# Side-chain changes in a minibinder against an ASCH domain-containing protein

Target, an ASCH domain-containing protein: MIDLPEPYRNAVTFAFGDTPKLADDLLGLVLAGKKTSTCGAFRDFGPKGDPMPVVGRRDVVLDGAGHPAAVIETVEVVIRRFDAVDAAFAFEEGEDDQTLETWRVGHEAYFACNGGFTPDMELVCERFRLIDILKRDMD

Starting binder, 65 residues: KSLDEEPWVVLNPTDEGYYALQKMRKLIREGKDKELAKFIRENREIFEEIKLNEEVMEFIKSYLQ

Here is the predicted structure of the unmutated complex.
């Protein structure tokens, strides 16, 4: 059971990536101000998959242990081909050296392991802003 | 330069709109212009509810005239 603060008790919750470690790493980039965008394969969205992002919606980001850690607000949704991702979007994803070349190598590998990769596959790309930090220093 | 090579900024998607966009993009990528025109016209109500960037909306509207 996830204990969400009152304004967000019915919010969409999710963790970044596909492992607890990656979820923690990517959350850390959001908290550091380096990561302000994310993407997923268009084929994975829909009523039986991931909820389609909606501009203005505030989502709760979970850490790798499943605890609420941050609130983000979607500010832009763009459908584009993998091969049409530009350097600005890659930089905003905040990963590694923040270059397009490294972004392409890493994301090709990710999609190949998660449903298959083609250079013209379609992505749902989201830009977001950090609204709140929920993980307080409780220690 | 094909329309699917341009980014599509999605402003207010609906569930039915989501599926319509997937098929629209597939038909564009396959160059099936007549099938695309038919699909847009047969699904007028769905396409009238979708809100995207102006270039894509003008393309859709050209079939709905």
């Amino acid at each position: 059971m996830i204990d969400l603060p009152e304004p967000y008790r019915n919010a969409v919750t999710f963790a970044f990536g596909d492992t607890p470690k990656l979820a923690d790493d990517l959350l850390g980039l959001v908290l550091a101000g380096k990561k302000t965008s994310t993407c997923g394969a268009f084929r994975d969205f829909g009523p039986k998959g991931d909820p389609m992002p909606v501009v203005g919606r505030r989502d709760v980001v979970l850490d790798g242990a499943g605890h609420p850690a941050a609130v983000i607000e979607t500010v832009e949704v763009v459908i584009r081909r993998f091969d049409a991702v530009d350097a600005a979007f890659a930089f905003e994803e905040g990963e590694d050296d923040q270059t397009l070349e490294t972004w392409r190598v890493g994301h090709e590998a990710y999609f190949a392991c998660n449903g298959g990769f083609t250079p013209d596959m379609e992505l749902v790309c989201e830009r977001f802003r950090l609204i709140d930090i929920l993980k307080r220093d409780m220690d | 330069k094909s329309l699917d090579e341009e980014p599509w900024v999605v402003l207010n998607p609906t569930d039915e709109g989501y599926y319509a966009l997937q098929k629209m993009r597939k038909l564009i990528r396959e160059g099936k212009d007549k099938e695309l025109a038919k699909f847009i016209r047969e699904n007028r109500e769905i396409f009238e509810e979708i809100k995207l960037n102006e270039e894509v909306m003008e393309f859709i509207k050209s079939y709905l005239q």

The target site combined a strand surface (Val77 to Arg81, and Glu122, with Asp120 in an adjoining loop) and a helix-and-loop patch around Phe42, Phe45, Gly46, Pro47 and Met52. The binder's N-terminal loop made backbone hydrogen bonds with the strand, while its first helix reached both regions.

All structures and effects on binding described here were predicted by a model, not measured in a laboratory. Each candidate carried changes to the template, the best binder up to that point.

## The first helix and the loop leading into it

Candidate 1 combined Y18M and R29N. Binder Tyr18 had rested against target Phe42, Phe45, Gly46 and Met52, while Arg29 had formed a salt bridge and a hydrogen bond with target Asp120. The calculation strongly disfavored the pair and gave no reliable bound arrangement. Two anchors of the helix may have weakened together, though neither change was tested alone.

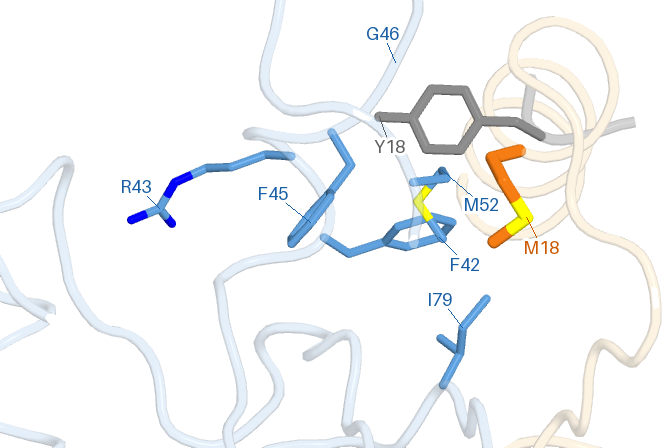
Y18M beside target Phe42, Phe45, Gly46 and Met52, with the old side chain gray, the new one orange and target residues blue. Here and below, any dashes link polar atoms that lie close in one sampled model; the text follows the consensus of the predictions, so the two can differ.

Candidate 2 carried E6R in the loop, where Glu6 had grazed target Ile79, and Y19E in the helix, where Tyr19 had leaned on target Pro47. It was computed to be favorable and became the template. Arg6 and Glu19 only brushed those same partners, so the contacts did not explain the gain.

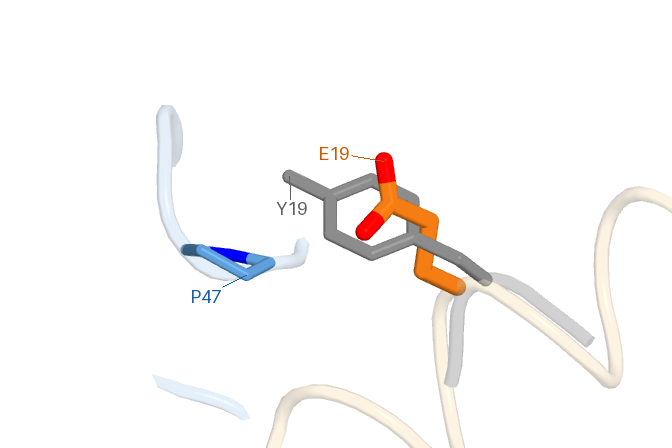
Y19E next to target Pro47.

Candidate 3 changed the loop with P7F and N12V. Pro7 had lightly touched target Val78, Ile79 and Arg80, and Asn12 had lacked a steady partner. This combination was computed to be highly unfavorable, and the binder could not be placed with confidence. Proline restricts the backbone and asparagine often supports turns, so either loss might have disturbed the loop's shape.

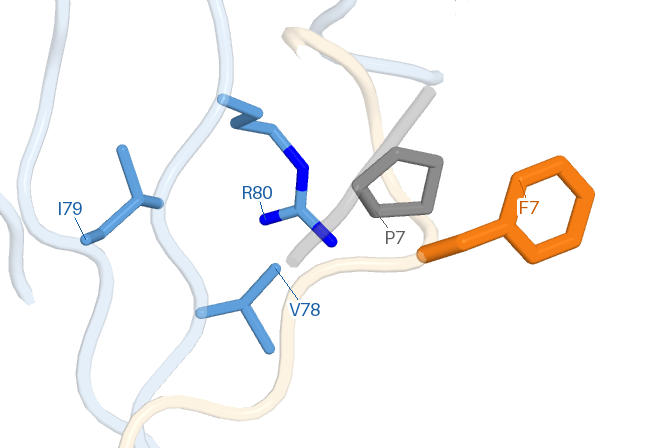
P7F, laid onto the earlier design's pose, near target Val78, Ile79 and Arg80.

Candidate 4 made P13I and D15E where the loop met the helix. In the template, Pro13 had skimmed target Pro53, and Asp15 target Met52. The calculation favored the pair, and both changes were carried forward. Ile13 now lightly touched target Met52 and Val54, Glu15 just reached target Pro47, and binder Arg25 gained packing against target Phe42. A small resettling of the helix may have helped.

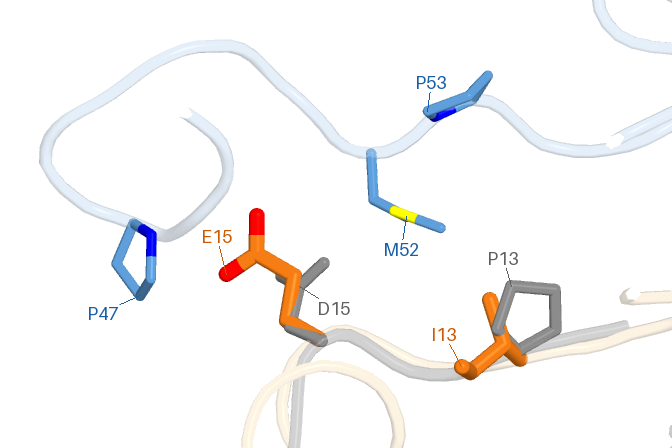
P13I and D15E with target Pro47, Met52 and Pro53.

## Along the target strand

Candidate 5 paired W8F with I13L. Trp8 had shared a backbone hydrogen bond with target Ile79, and Ile13 had brushed target Met52 and Val54. The result was strongly disfavored by the calculation, with no dependable complex. Phenylalanine can make the same backbone bond, which suggested that the tryptophan ring or the branching of isoleucine helped hold the loop in shape.

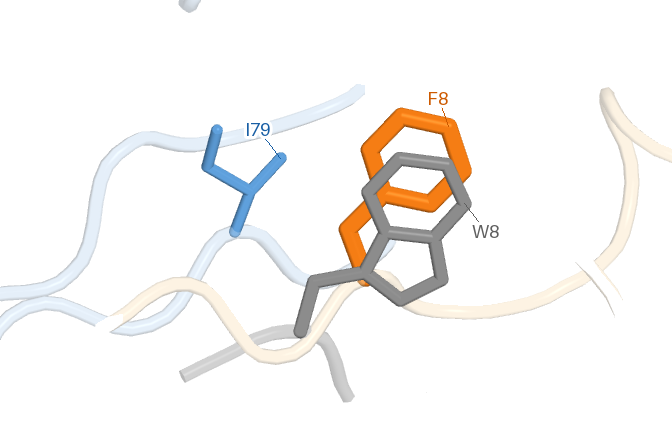
W8F beside target Ile79.

Candidate 6 was P7Q alone, replacing the proline that had grazed target Val78, Ile79 and Arg80. It was computed to be very unfavorable, and no trustworthy pose emerged. As with candidate 3, the likely cost was backbone rigidity next to the segment that paired with the strand.

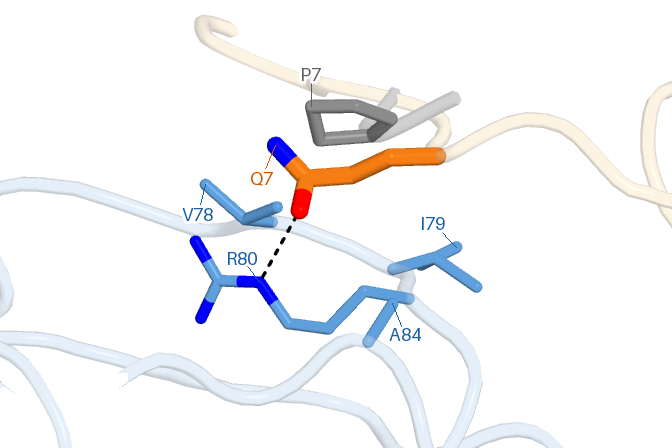
P7Q near target Val78, Ile79, Arg80 and Ala84.

Candidate 7 joined V9I in the loop to L21F in the helix. Val9 had made glancing contact with target Val77 and Val78, and Leu21 with target Phe42 and Ile79. The calculation disfavored it heavily and left the binder's position uncertain. Both changes added bulk, so crowding at either site was plausible.

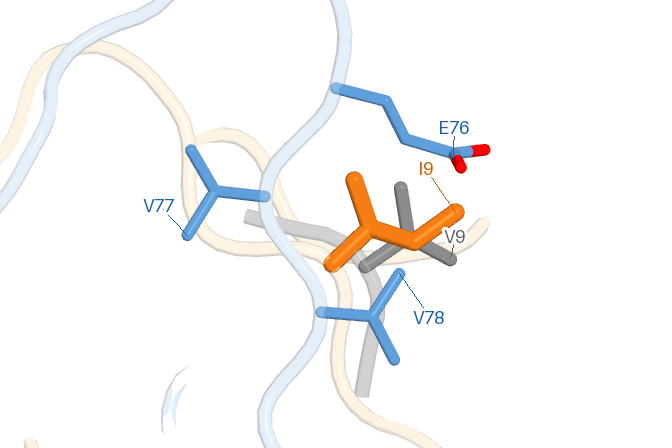
V9I alongside target Glu76, Val77 and Val78.

## The helix face over target Phe42 to Met52

Candidate 8 was Y18V. Tyr18 had covered target Phe42, Phe45, Gly46 and Met52 and, in this template, hydrogen-bonded to the Phe42 backbone. The change was strongly favored by the calculation and entered the template. Val18 gave up Phe42 but kept the other partners, while binder Glu15 now settled against target Gly46 and Pro47 and hydrogen-bonded to the Met52 backbone. A compact nonpolar side chain probably let the start of the helix sit closer to the target loop.

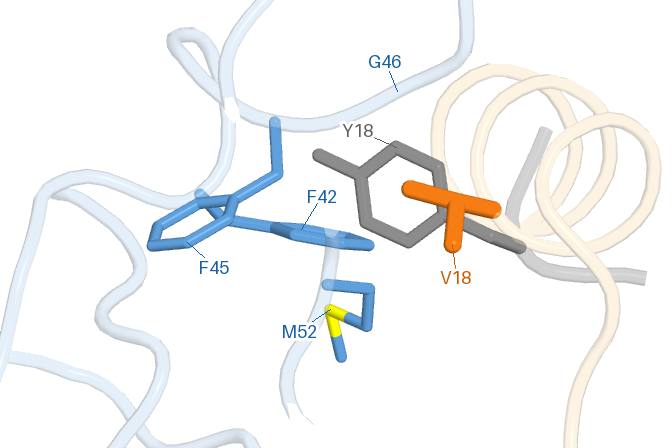
Y18V among target Phe42, Phe45, Gly46 and Met52.

Candidate 9 introduced R6Y and E15K. Arg6 had only skimmed target Ile79, whereas Glu15 had engaged target Gly46, Pro47 and Met52. Together they were computed to be highly unfavorable. Tyr6 still skimmed Ile79 and binder Asp4 gained a salt bridge to target Arg81, but Lys15 retained only Pro47. Unlike glutamate, lysine's side chain cannot accept a hydrogen bond from a backbone amide, a likely cause, although R6Y could have contributed.

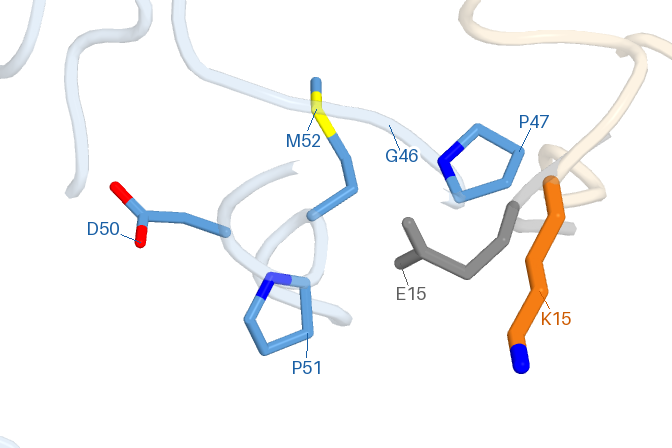
E15K with target Gly46, Pro47, Asp50, Pro51 and Met52.

Candidate 10, L21W, enlarged the leucine that had lightly touched target Phe42 and Ile79. The calculation disfavored it by a wide margin and found no convincing placement. As with phenylalanine in candidate 7, an aromatic ring may not have fitted there.

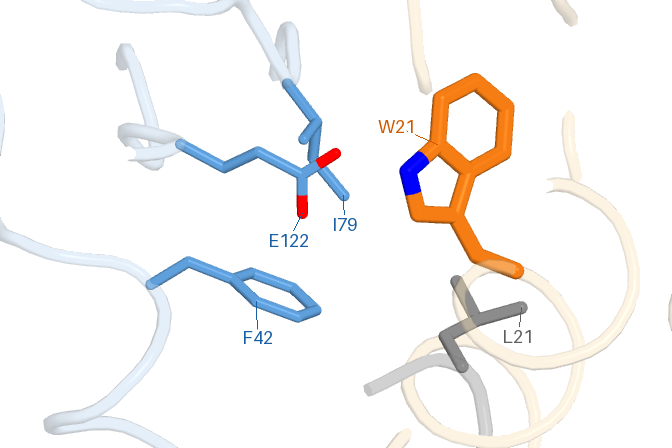
L21W near target Phe42, Ile79 and Glu122.

Candidate 11 combined V18D and E19M. Val18 had sat against target Phe45, Gly46 and Met52, and Glu19 by now against target Pro47. The pair was computed to be very unfavorable, with no reliable pose. Burying aspartate's charge against nonpolar groups was the likelier problem, though it was not separated from E19M.

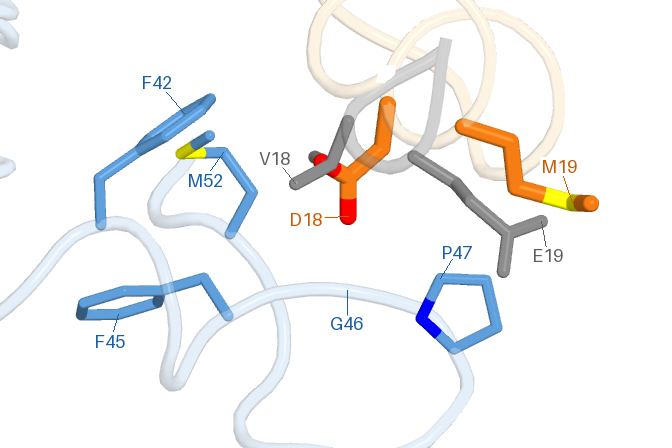
V18D and E19M facing target Phe42, Phe45, Gly46, Pro47 and Met52.

Candidate 12, L21G, removed the side chain that had brushed target Phe42 and Ile79. It was strongly disfavored by the calculation, and the complex became uncertain. Glycine tends to loosen helices and leave cavities. Since larger residues had also fared badly, leucine seemed to supply the size this position needed.

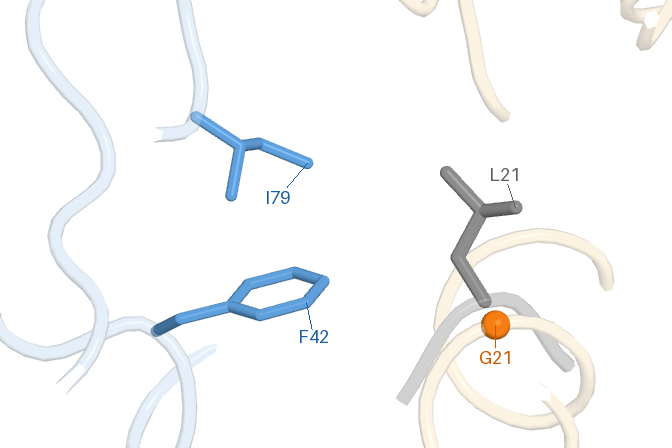
L21G, laid onto the earlier design's pose, beside target Phe42 and Ile79.

Candidate 13, V18L, lengthened the residue lying on target Phe45, Gly46 and Met52. This change was computed to be highly unfavorable. Leu18 reached target Phe42 and kept Phe45 and Met52 but left Gly46, and binder Glu15 lost its packing and its hydrogen bond. Being nonpolar was evidently insufficient, perhaps because the longer side chain propped the helix away from the target loop.

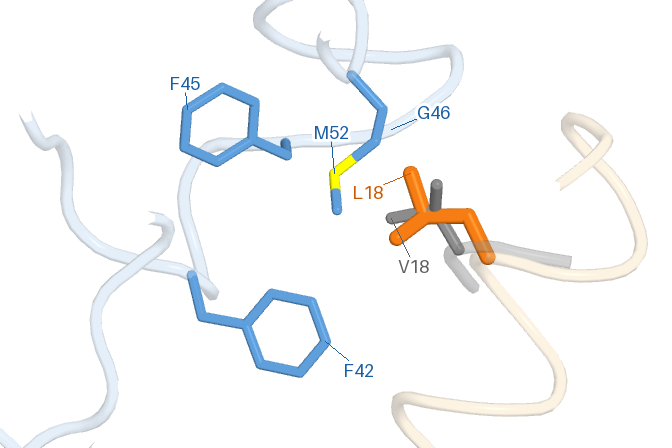
V18L among target Phe42, Phe45, Gly46 and Met52.

## Around target Ile79 and Glu122

Candidate 14 carried E19R and R25P. Glu19 had rested on target Pro47, and Arg25 had lain across target Phe42, Ile79 and Glu122, forming a salt bridge with the last. The calculation was roughly indifferent, so the template stayed. Arg19 still met Pro47, while Pro25 touched only Glu122. Binder Leu21 gained packing on target Phe42, and binder Asp4 replaced Glu5 in a salt bridge to target Arg81. These adjustments may have offset the lost contacts and proline's usual cost in a helix.

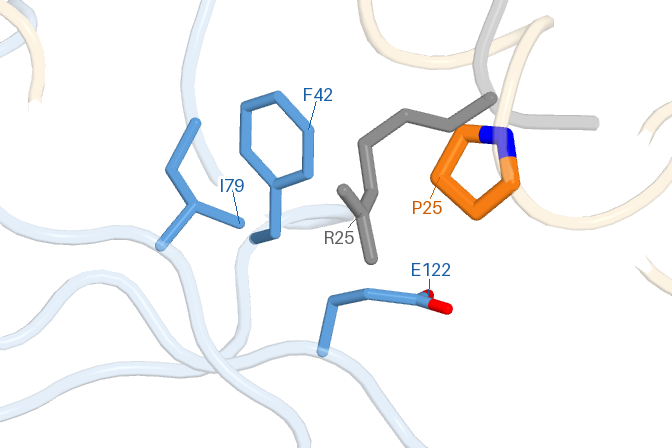
R25P with target Phe42, Ile79 and Glu122.

Candidate 15 combined V10S with L21G. Val10 had nestled against target Val77 and Ile79, sharing a backbone hydrogen bond with Val77, and Leu21 had grazed target Phe42 and Ile79. The calculation strongly disfavored the pair and yielded no credible pose. L21G alone had done the same, so the effect of serine remained unknown.

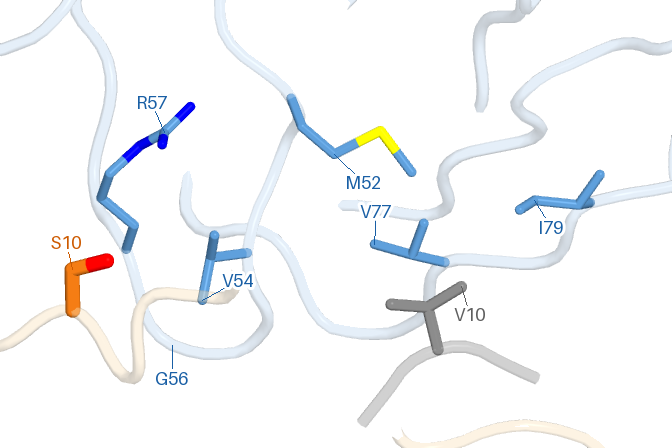
V10S, laid onto the earlier design's pose, near target Met52, Val54, Val77 and Ile79.

Candidate 16 made W8L and V10I, at the residues whose backbones had bonded to target Ile79 and Val77, respectively. It was computed to be very unfavorable. Both bonds survived, Ile10 kept valine's partners and Leu8 added packing on Ile79. However, binder Arg25 lost target Phe42 and Ile79, and binder Glu5 lost its salt bridge to target Arg81. Repacking along the strand may have displaced these neighbors.

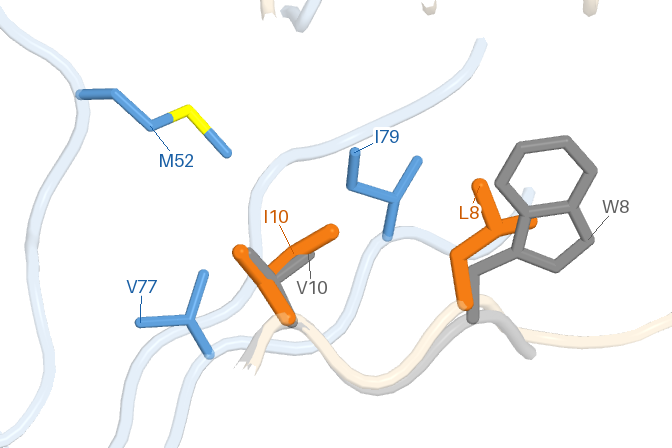
V10I and W8L beside target Met52, Val77 and Ile79.

## The whole interface

Candidate 8 ranked highest and was strongly favored over the start by the calculation. It carried E6R, P13I, D15E, Y18V and Y19E.

Its sequence: KSLDERPWVVLNITEEGVEALQKMRKLIREGKDKELAKFIRENREIFEEIKLNEEVMEFIKSYLQ

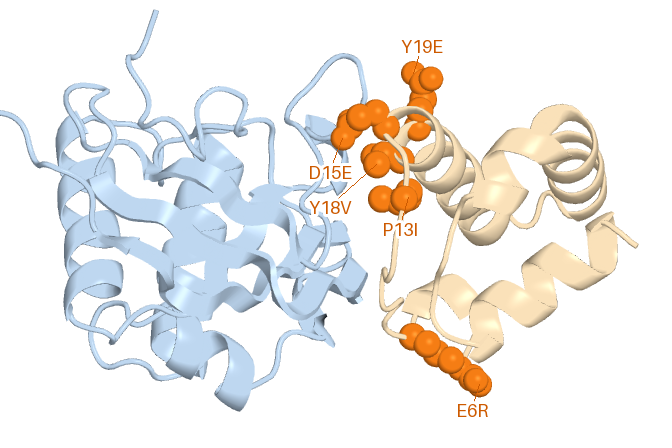
The final complex, with the target pale blue, the binder pale orange and side chains that differ from the start as orange spheres.

Along the target strand, the predictions favored backbone pairing of binder Trp8 and Val10 with target Ile79 and Val77, with proline kept at position 7. Even conservative changes at binder positions 8 to 10, always tested in combinations, weakened predicted binding.

On the helix, they favored a small nonpolar valine at position 18 against target Phe45, Gly46 and Met52, a glutamate at 15 reaching the target Met52 backbone, and leucine at 21. Binder Gln22, never varied, hydrogen-bonded to the backbones of target Phe42 and Phe45. Salt bridges linked binder Glu5 to target Arg81, and binder Arg25 and Arg29 to the target's acidic patch at Asp120 and Glu122, although Arg25 was replaceable alongside E19R.

The predictions argued against leucine or, less certainly, a charge at binder position 18, against aromatic residues or glycine at 21, and probably against lysine at 15. They also cautioned against treating lightly contacting residues such as binder Pro7 and Leu21 as free to change.